# Editing a nanobody against acetyl-CoA carboxylase

Target, acetyl-CoA carboxylase from Lactobacillaceae: MDAQEVTQHANLIFKRLTPWFKRIPNTRYRLIVVNDVYDHCYNFYIEISRKLTLTRLVPLHEIDDYDLMNLGLILKALNHNCQLPIDFRQFSDNDKRFLNGSFH

Starting nanobody binder, numbered sequentially along the chain: QVQLVESGGGLVQAGGSLRLSCAASGRTSLIPSMGWFRQAPGKERDIVAAIRILSGKTYYADSVKGRFTISRDNAKNTVYLQMNSLKPEDTAVYYCNARSYDYPSGKLLDSWGQGTQVTVSS

Structure prediction before any mutation:
């Protein structure tokens, strides 16, 4: 995956994220990245939580390039525009450490 | 907690067409993929077609390529299987499948419809 493709993915995730991100009091926002081990892709969701309502997960994007380094590059590019906490699902602890190190 | 409701099965002559529908309800925002499987008597349930909900990417079993088309209507949370040039070998119970993200566990789990009978006479 070249640098242009990385930027396109990051920009699309940010574009789809933006309508959901509101600075509403008592509201928590997290990016959820799911490793789909069956279909070999990465799925992105925005998690929206408030104390008095159910947690919402809204689908944002799917990445078919099943490569941990490319995912790290996309997250690094996304982090320039968006500094939400990220929760990684179905990744090993080693992979989580690699991904967290990639964008800091 | 995804419910799937299938429709559109029936009896058709060889060379004919049918269109199956599967409407999803419940926590549908957590469904990255949906598909169709089929099971003939005495056989295992085999994949027929699948679609990735966000990307629209499709998969087809070799036995149905060029004859069957899977499609989606995301506004209705519904997938369709257009079955053309039907053969007696396509006779089976057709099951809708949704693979959903189970939020508490973080795992992908399968949900199944009740099945709809497709019978192709010669």
């Amino acid at each position: 995956m070249d640098a242009q493709e990385v930027t396109q993915h990051a920009n699309l995730i940010f574009k789809r994220l933006t309508p959901w991100f509101k600075r509403i009091p008592n509201t928590r926002y997290r990016l959820i990245v799911v490793n789909d081990v069956y279909d070999h892709c990465y799925n992105f969701y925005i998690e929206i939580s408030r104390k008095l309502t159910l947690t919402r997960l809204v689908p944002l994007h799917e990445i078919d390039d099943y490569d941990l380094m490319n995912l790290g590059l996309i997250l690094k590019a996304l982090n320039h525009n968006c500094q939400l906490p990220i929760d990684f699902r179905q990744f090993s602890d080693n992979d989580k450490r690699f991904l967290n190190g990639s964008f800091h | 907690q995804v419910q799937l409701v299938e429709s559109g099965g029936g009896l058709v002559q060889a060379g004919g067409s049918l269109r199956l529908s599967c409407a999803a309800s419940g926590r549908t925002s957590l469904i990255p993929s949906m598909g169709w499987f089929r099971q003939a008597p005495g056989k295992e349930r085999d994949i027929v077609a699948a679609i990735r909900i966000l990307s629209g990417k499709t998969y087809y079993a070799d036995s149905v390529k060029g004859r069957f088309t899977i499609s989606r209507d995301n506004a209705k949370n519904t997938v369709y299987l257009q079955m053309n040039s039907l053969k007696p070998e396509d006779t089976a119970v057709y099951y809708c499948n949704a693979r959903s993200y189970d939020y508490p566990s973080g795992k992908l789990l399968d949900s199944w419809g009740q099945g709809t009978q497709v019978t192709v006479s010669s």

All structures and effects here come from computer predictions of the interface, and none is measured.

## CDR3 and the target's sheet

Q: What is the expected effect of the binder edit L108P on binding?

A: It is expected to diminish binding greatly, so the starting design remains the baseline. L108 in CDR3 rests against target D36 and Y38, whereas the proline variant cannot be placed reliably on the target. Proline's rigid backbone may distort the loop.

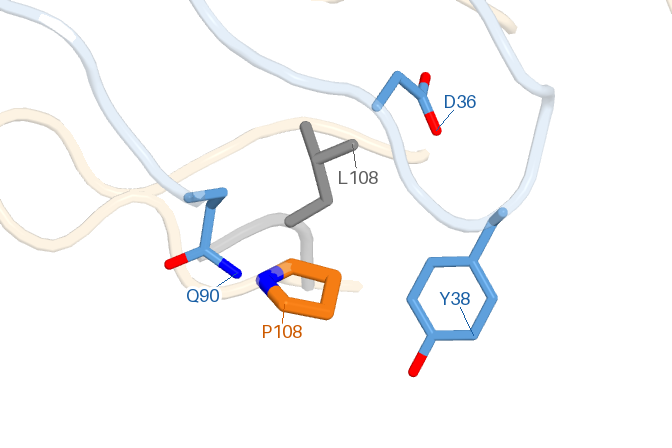
L108P overlaid on the earlier design's pose, with the old side chain gray, the new one orange and target D36, Y38 and Q90 blue. Only one of the repeated predictions is pictured each time, with dashes for its possible hydrogen bonds; the discussion ignores those that don't recur across predictions.

Q: Is predicted binding gained or reduced with Y101F?

A: Gained, and the edit joins the baseline. Y101 in CDR3 lies against target V34, while F101 also reaches I32 and R89. Removing the hydroxyl probably suits this largely nonpolar patch. Binder Y103 gains contacts with target R30 and R89, although binder L54 leaves target P59.

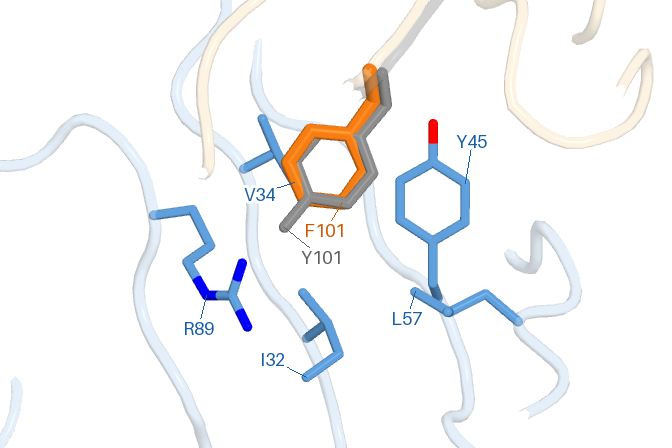
Y101F with target I32, V34, Y45, L57 and R89.

## CDR1, CDR2 and the acidic patch

Q: Would S33N strengthen the binder's modelled grip on the target?

A: No, it weakens the modelled grip. S33 in CDR1 only grazes target D39, and asparagine forms a hydrogen bond to it. That new bond does not explain the loss, but the larger side chain may fit poorly.

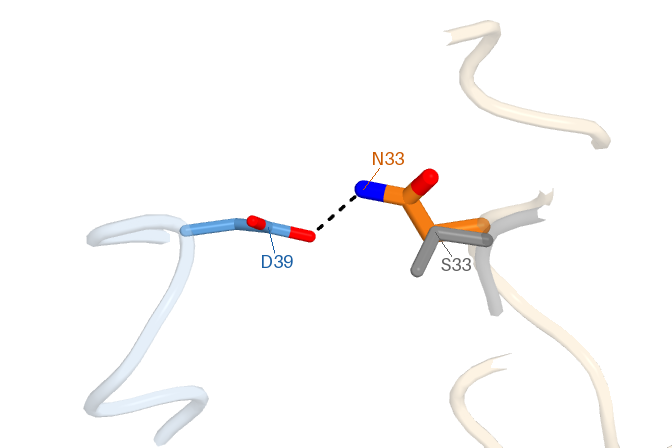
S33N beside target D39.

Q: What is R52Y expected to do to binding?

A: It is expected to diminish binding sharply. R52 in CDR2 forms salt bridges with target D36, D39 and E62, and with tyrosine no dependable binding arrangement emerges. A neutral ring presumably cannot replace a positive charge among these acids.

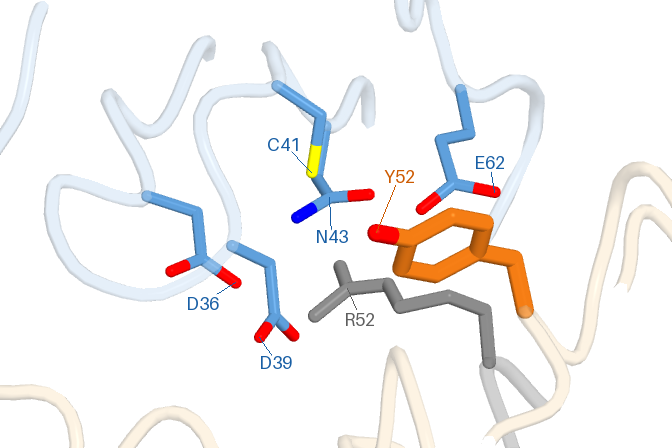
R52Y with target D36, D39, C41, N43 and E62.

Q: Is computed binding gained or reduced with S33Y?

A: Greatly reduced. Serine sits at the edge of target D39, while tyrosine leaves the binder's placement uncertain. Together with S33N, this suggests that the position has little spare room.

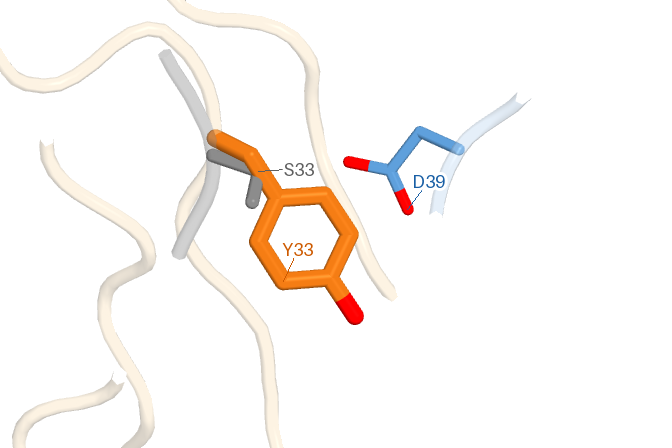
S33Y beside target D39.

Q: Would R52H tighten the predicted grip?

A: No, the predicted grip is far weaker. Arginine's salt bridges to target D36, D39 and E62 give way to a complex that cannot be modelled with confidence. Histidine is shorter and mostly uncharged at neutral pH, so like tyrosine it probably leaves the acids without a partner.

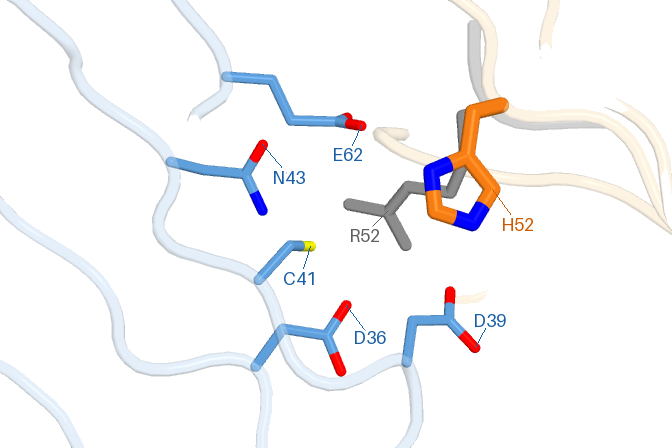
R52H with target D36, D39, C41, N43 and E62.

Q: In short, how is S55T expected to affect binding?

A: It is expected to enhance binding, and the baseline becomes S55T+Y101F. Binder S55 in CDR2 hydrogen-bonds to target E62, whereas threonine packs against that residue. The added methyl group may give a closer fit that outweighs the lost bond.

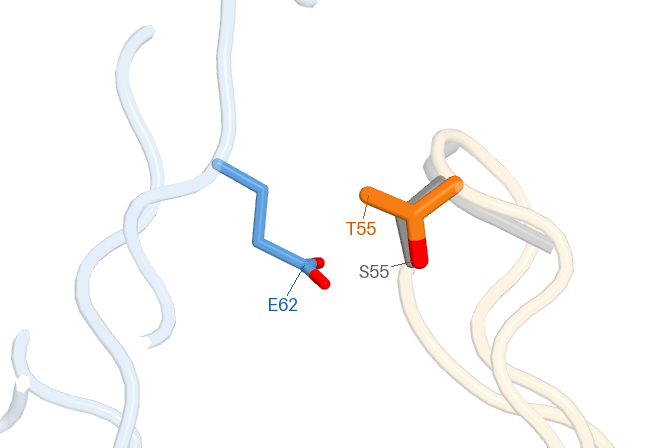
S55T beside target E62.

Q: Does L54S raise or lower predicted binding?

A: It lowers it. L54 in CDR2 leans on target H61. Serine instead hydrogen-bonds to target E62, and binder T55 loses its packing there. The polar bond apparently fails to repay the packing lost at both positions.

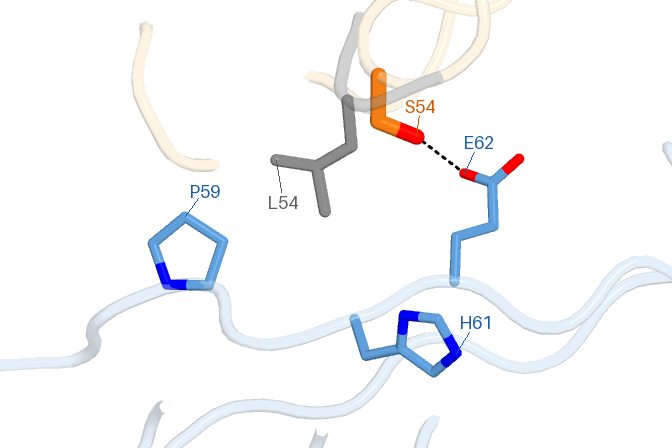
L54S with target P59, H61 and E62.

## CDR3 beside the target's loops

Q: Would L108Q strengthen the modelled hold on the target?

A: No, modelled binding stays roughly where it was, and leucine is retained. Glutamine keeps the contact with target Y38 but gives up those with D36 and Q90. Binder R52 loses its salt bridge to target D36, and binder T55 its packing on target E62. Binder F101 shifts from target I32 toward D36, N43 and Y45, which may compensate.

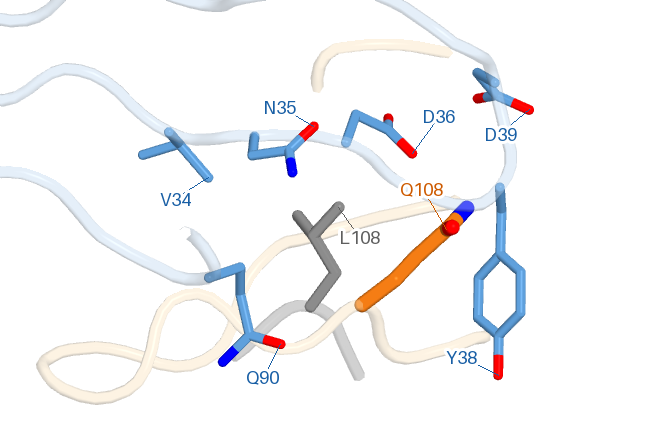
L108Q with target residues including D36, Y38 and Q90.

Q: What effect on binding is expected from K107P?

A: A large decrease is expected. Lysine and proline both merely brush target Q90, so direct contact offers no explanation. Target R89 loses its contacts with binder Y103 and gains a backbone hydrogen bond with binder P104, suggesting that proline reshapes CDR3.

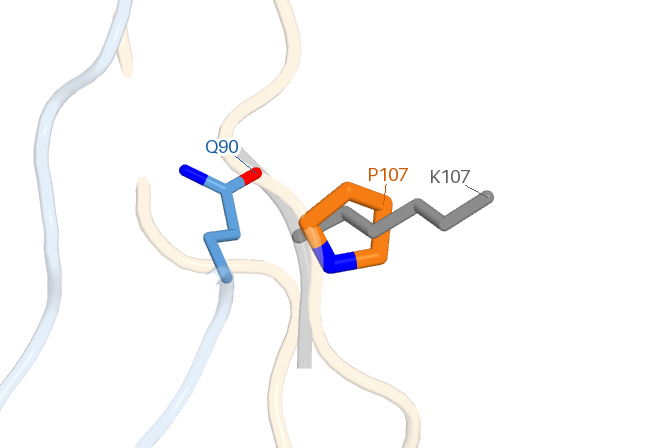
K107P beside target Q90.

Q: Is predicted binding gained or reduced with G106F?

A: Gained by a wide margin, making S55T+Y101F+G106F the baseline. Glycine hardly reaches target R89 and Q90, while phenylalanine nestles against I32, V34, Y45, L57 and R89. The ring probably buries nonpolar sheet surface that glycine, with no side chain, cannot cover. Binder F101 cedes target I32, L57 and R89 and settles against N43 and Y45, and binder S29 gains a backbone hydrogen bond to target Y45.

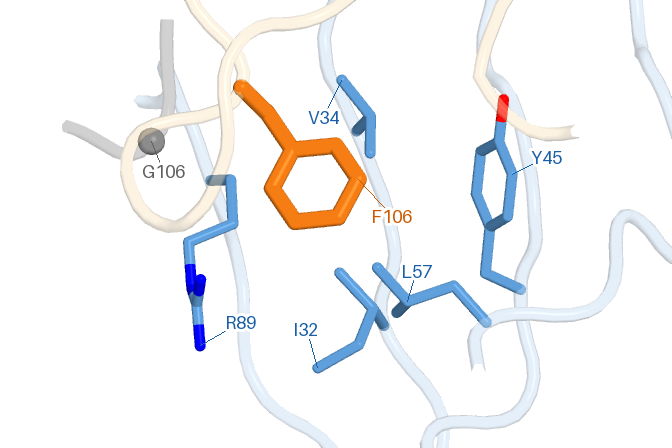
G106F with target I32, V34, Y45, L57 and R89.

## The CDR1 rim

Q: Would R27K firm up the computed grip?

A: No, computed binding is about the same, so the baseline stands. R27 skims target T55 and L57, and lysine makes no lasting contact. The edit preserves the charge at a position that seems to contribute little directly.

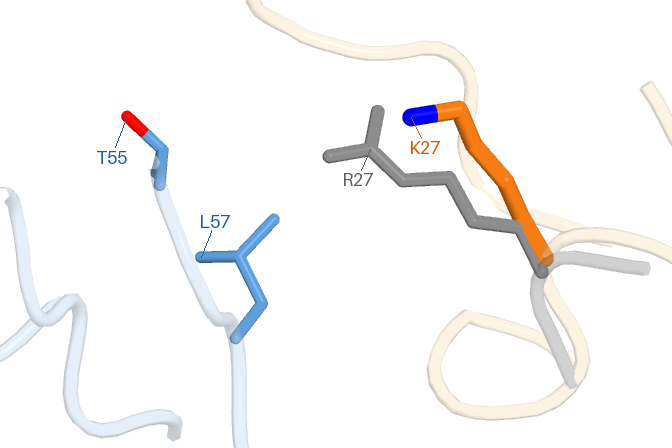
R27K with target T55 and L57.

## Along the CDR3 loop

Q: What is the expected effect of F101L?

A: It is expected to diminish binding greatly. F101 lies against target V34, N43 and Y45, and leucine misses N43. Target Y45 also loses its contacts with binder S29 and F106. The phenyl ring may therefore both fill space and hold neighbouring contacts in place.

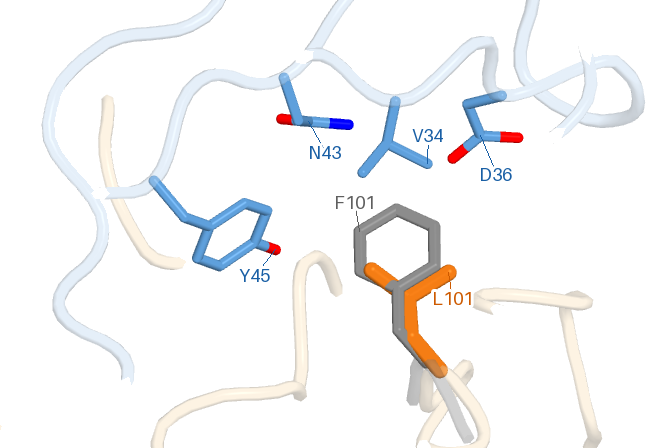
F101L with target V34, D36, N43 and Y45.

Q: Is modelled binding gained or reduced with R99K?

A: Neither, it is essentially unchanged, and arginine stays. R99 forms a salt bridge with target D39, which lysine scarcely reaches. Meanwhile binder F101 replaces L108 against target D36. This salt bridge appears dispensable, perhaps because binder R52 also pairs with target D39.

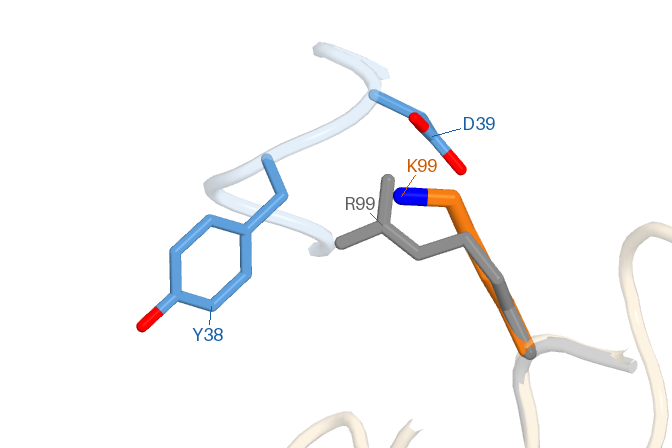
R99K with target Y38 and D39.

Q: Would S105R strengthen the predicted grip?

A: No, predicted binding holds about level, and the edit is not kept. Serine and arginine both make a backbone hydrogen bond to target Q90, and the longer, charged side chain adds no contact.

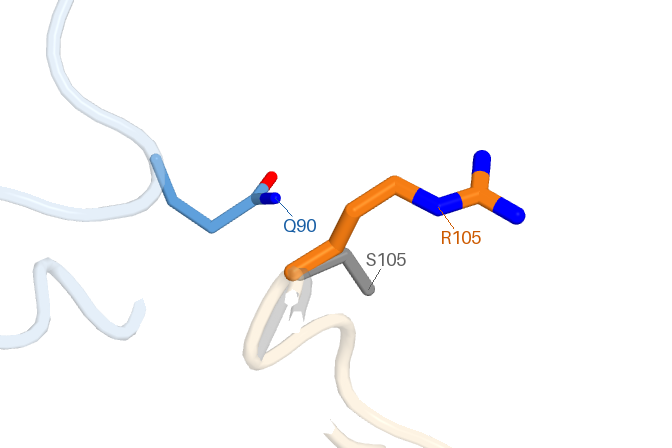
S105R beside target Q90.

Q: Briefly, what is Y103G expected to do?

A: It is expected to diminish binding. Y103 hydrogen-bonds to target E47 and rests on target T55 and L57, while glycine keeps only a faint touch on L57. Binder L108 also slips off target D36. Losing both ring and hydroxyl is the likely cost, perhaps along with a floppier loop.

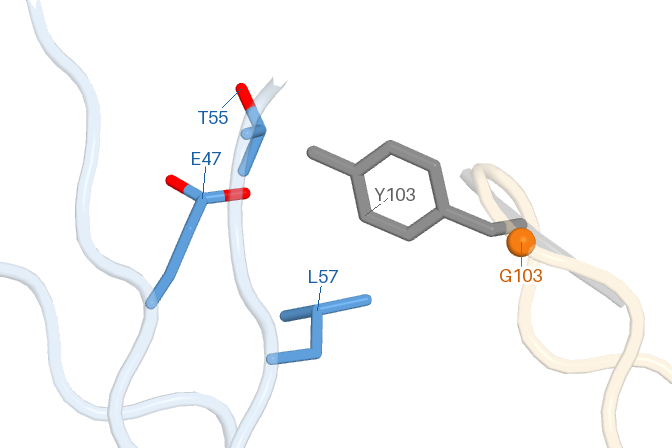
Y103G with target E47, T55 and L57.

Q: Does computed binding rise or fall with S105W?

A: Neither to any real extent, so serine remains. The backbone hydrogen bond to target Q90 persists, as it does with arginine. Tolerance of such different residues suggests that this side chain points away from the target.

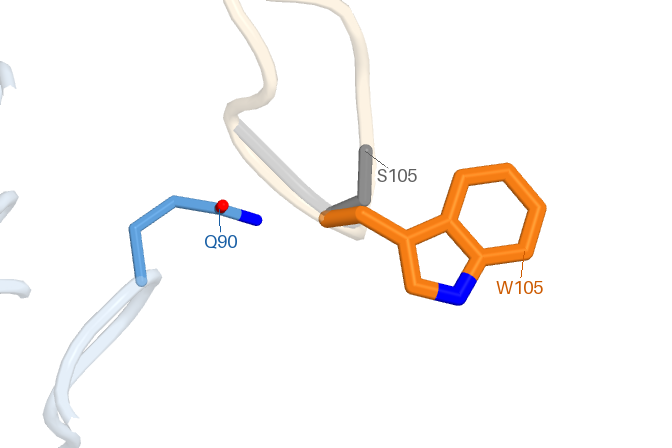
S105W beside target Q90.

Q: Would L108Y strengthen the modelled grip?

A: No, it weakens the modelled grip. Tyrosine keeps leucine's contact with target Y38 but not D36, which binder F101 now touches. Binder R52 loses its salt bridge to target D36, and binder S29 its backbone bond to target Y45. L108Q sheds the same D36 contacts without apparent cost on an earlier baseline, so tyrosine's bulk or the lost Y45 bond may be the difference.

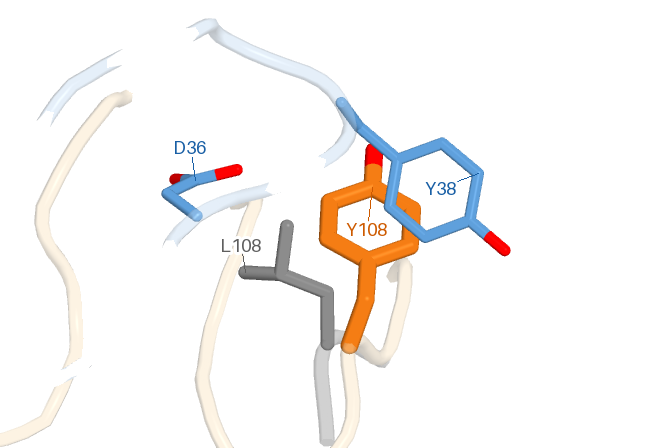
L108Y with target D36 and Y38.

## The whole interface

The best design carries S55T+Y101F+G106F. It is predicted to bind far better than the starting nanobody, and its interface is modelled with confidence.

Final sequence: QVQLVESGGGLVQAGGSLRLSCAASGRTSLIPSMGWFRQAPGKERDIVAAIRILTGKTYYADSVKGRFTISRDNAKNTVYLQMNSLKPEDTAVYYCNARSFDYPSFKLLDSWGQGTQVTVSS

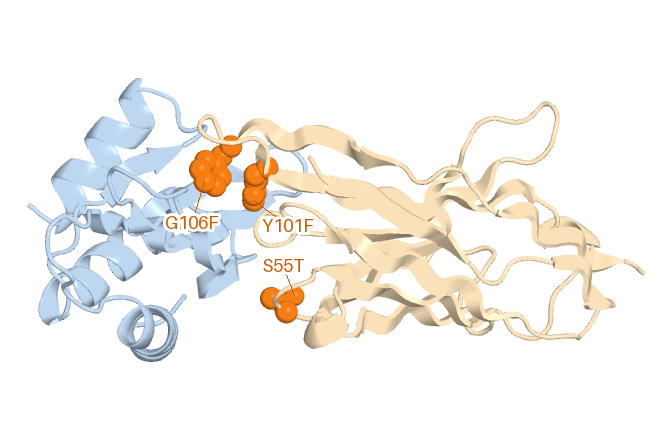
The final complex, with the target pale blue, the binder pale orange and the side chains of S55T+Y101F+G106F as orange spheres.

On the target's sheet, the predictions favor phenylalanine at binder positions 101 and 106, together covering target I32, V34, N43, Y45, L57 and R89. At 101 it outperforms both tyrosine and leucine. Binder Y103 extends this aromatic surface and adds a hydrogen bond to target E47.

At the acidic patch of target D36, D39 and E62, they favor the long, positive side chain of binder R52, supported by packing from L54 and T55 and by a small serine at 33. Binder position 108 suits leucine against target D36 and Y38, and tolerates glutamine. The edits tried at binder positions 27, 99 and 105 make little predicted difference.

The predictions argue against proline at binder positions 107 and 108, tyrosine at 108, larger residues at 33, rings in place of R52, and trimming L54 or Y103. They also caution against judging an edit by a new hydrogen bond alone, since S33N and L54S each make one and still lower predicted binding.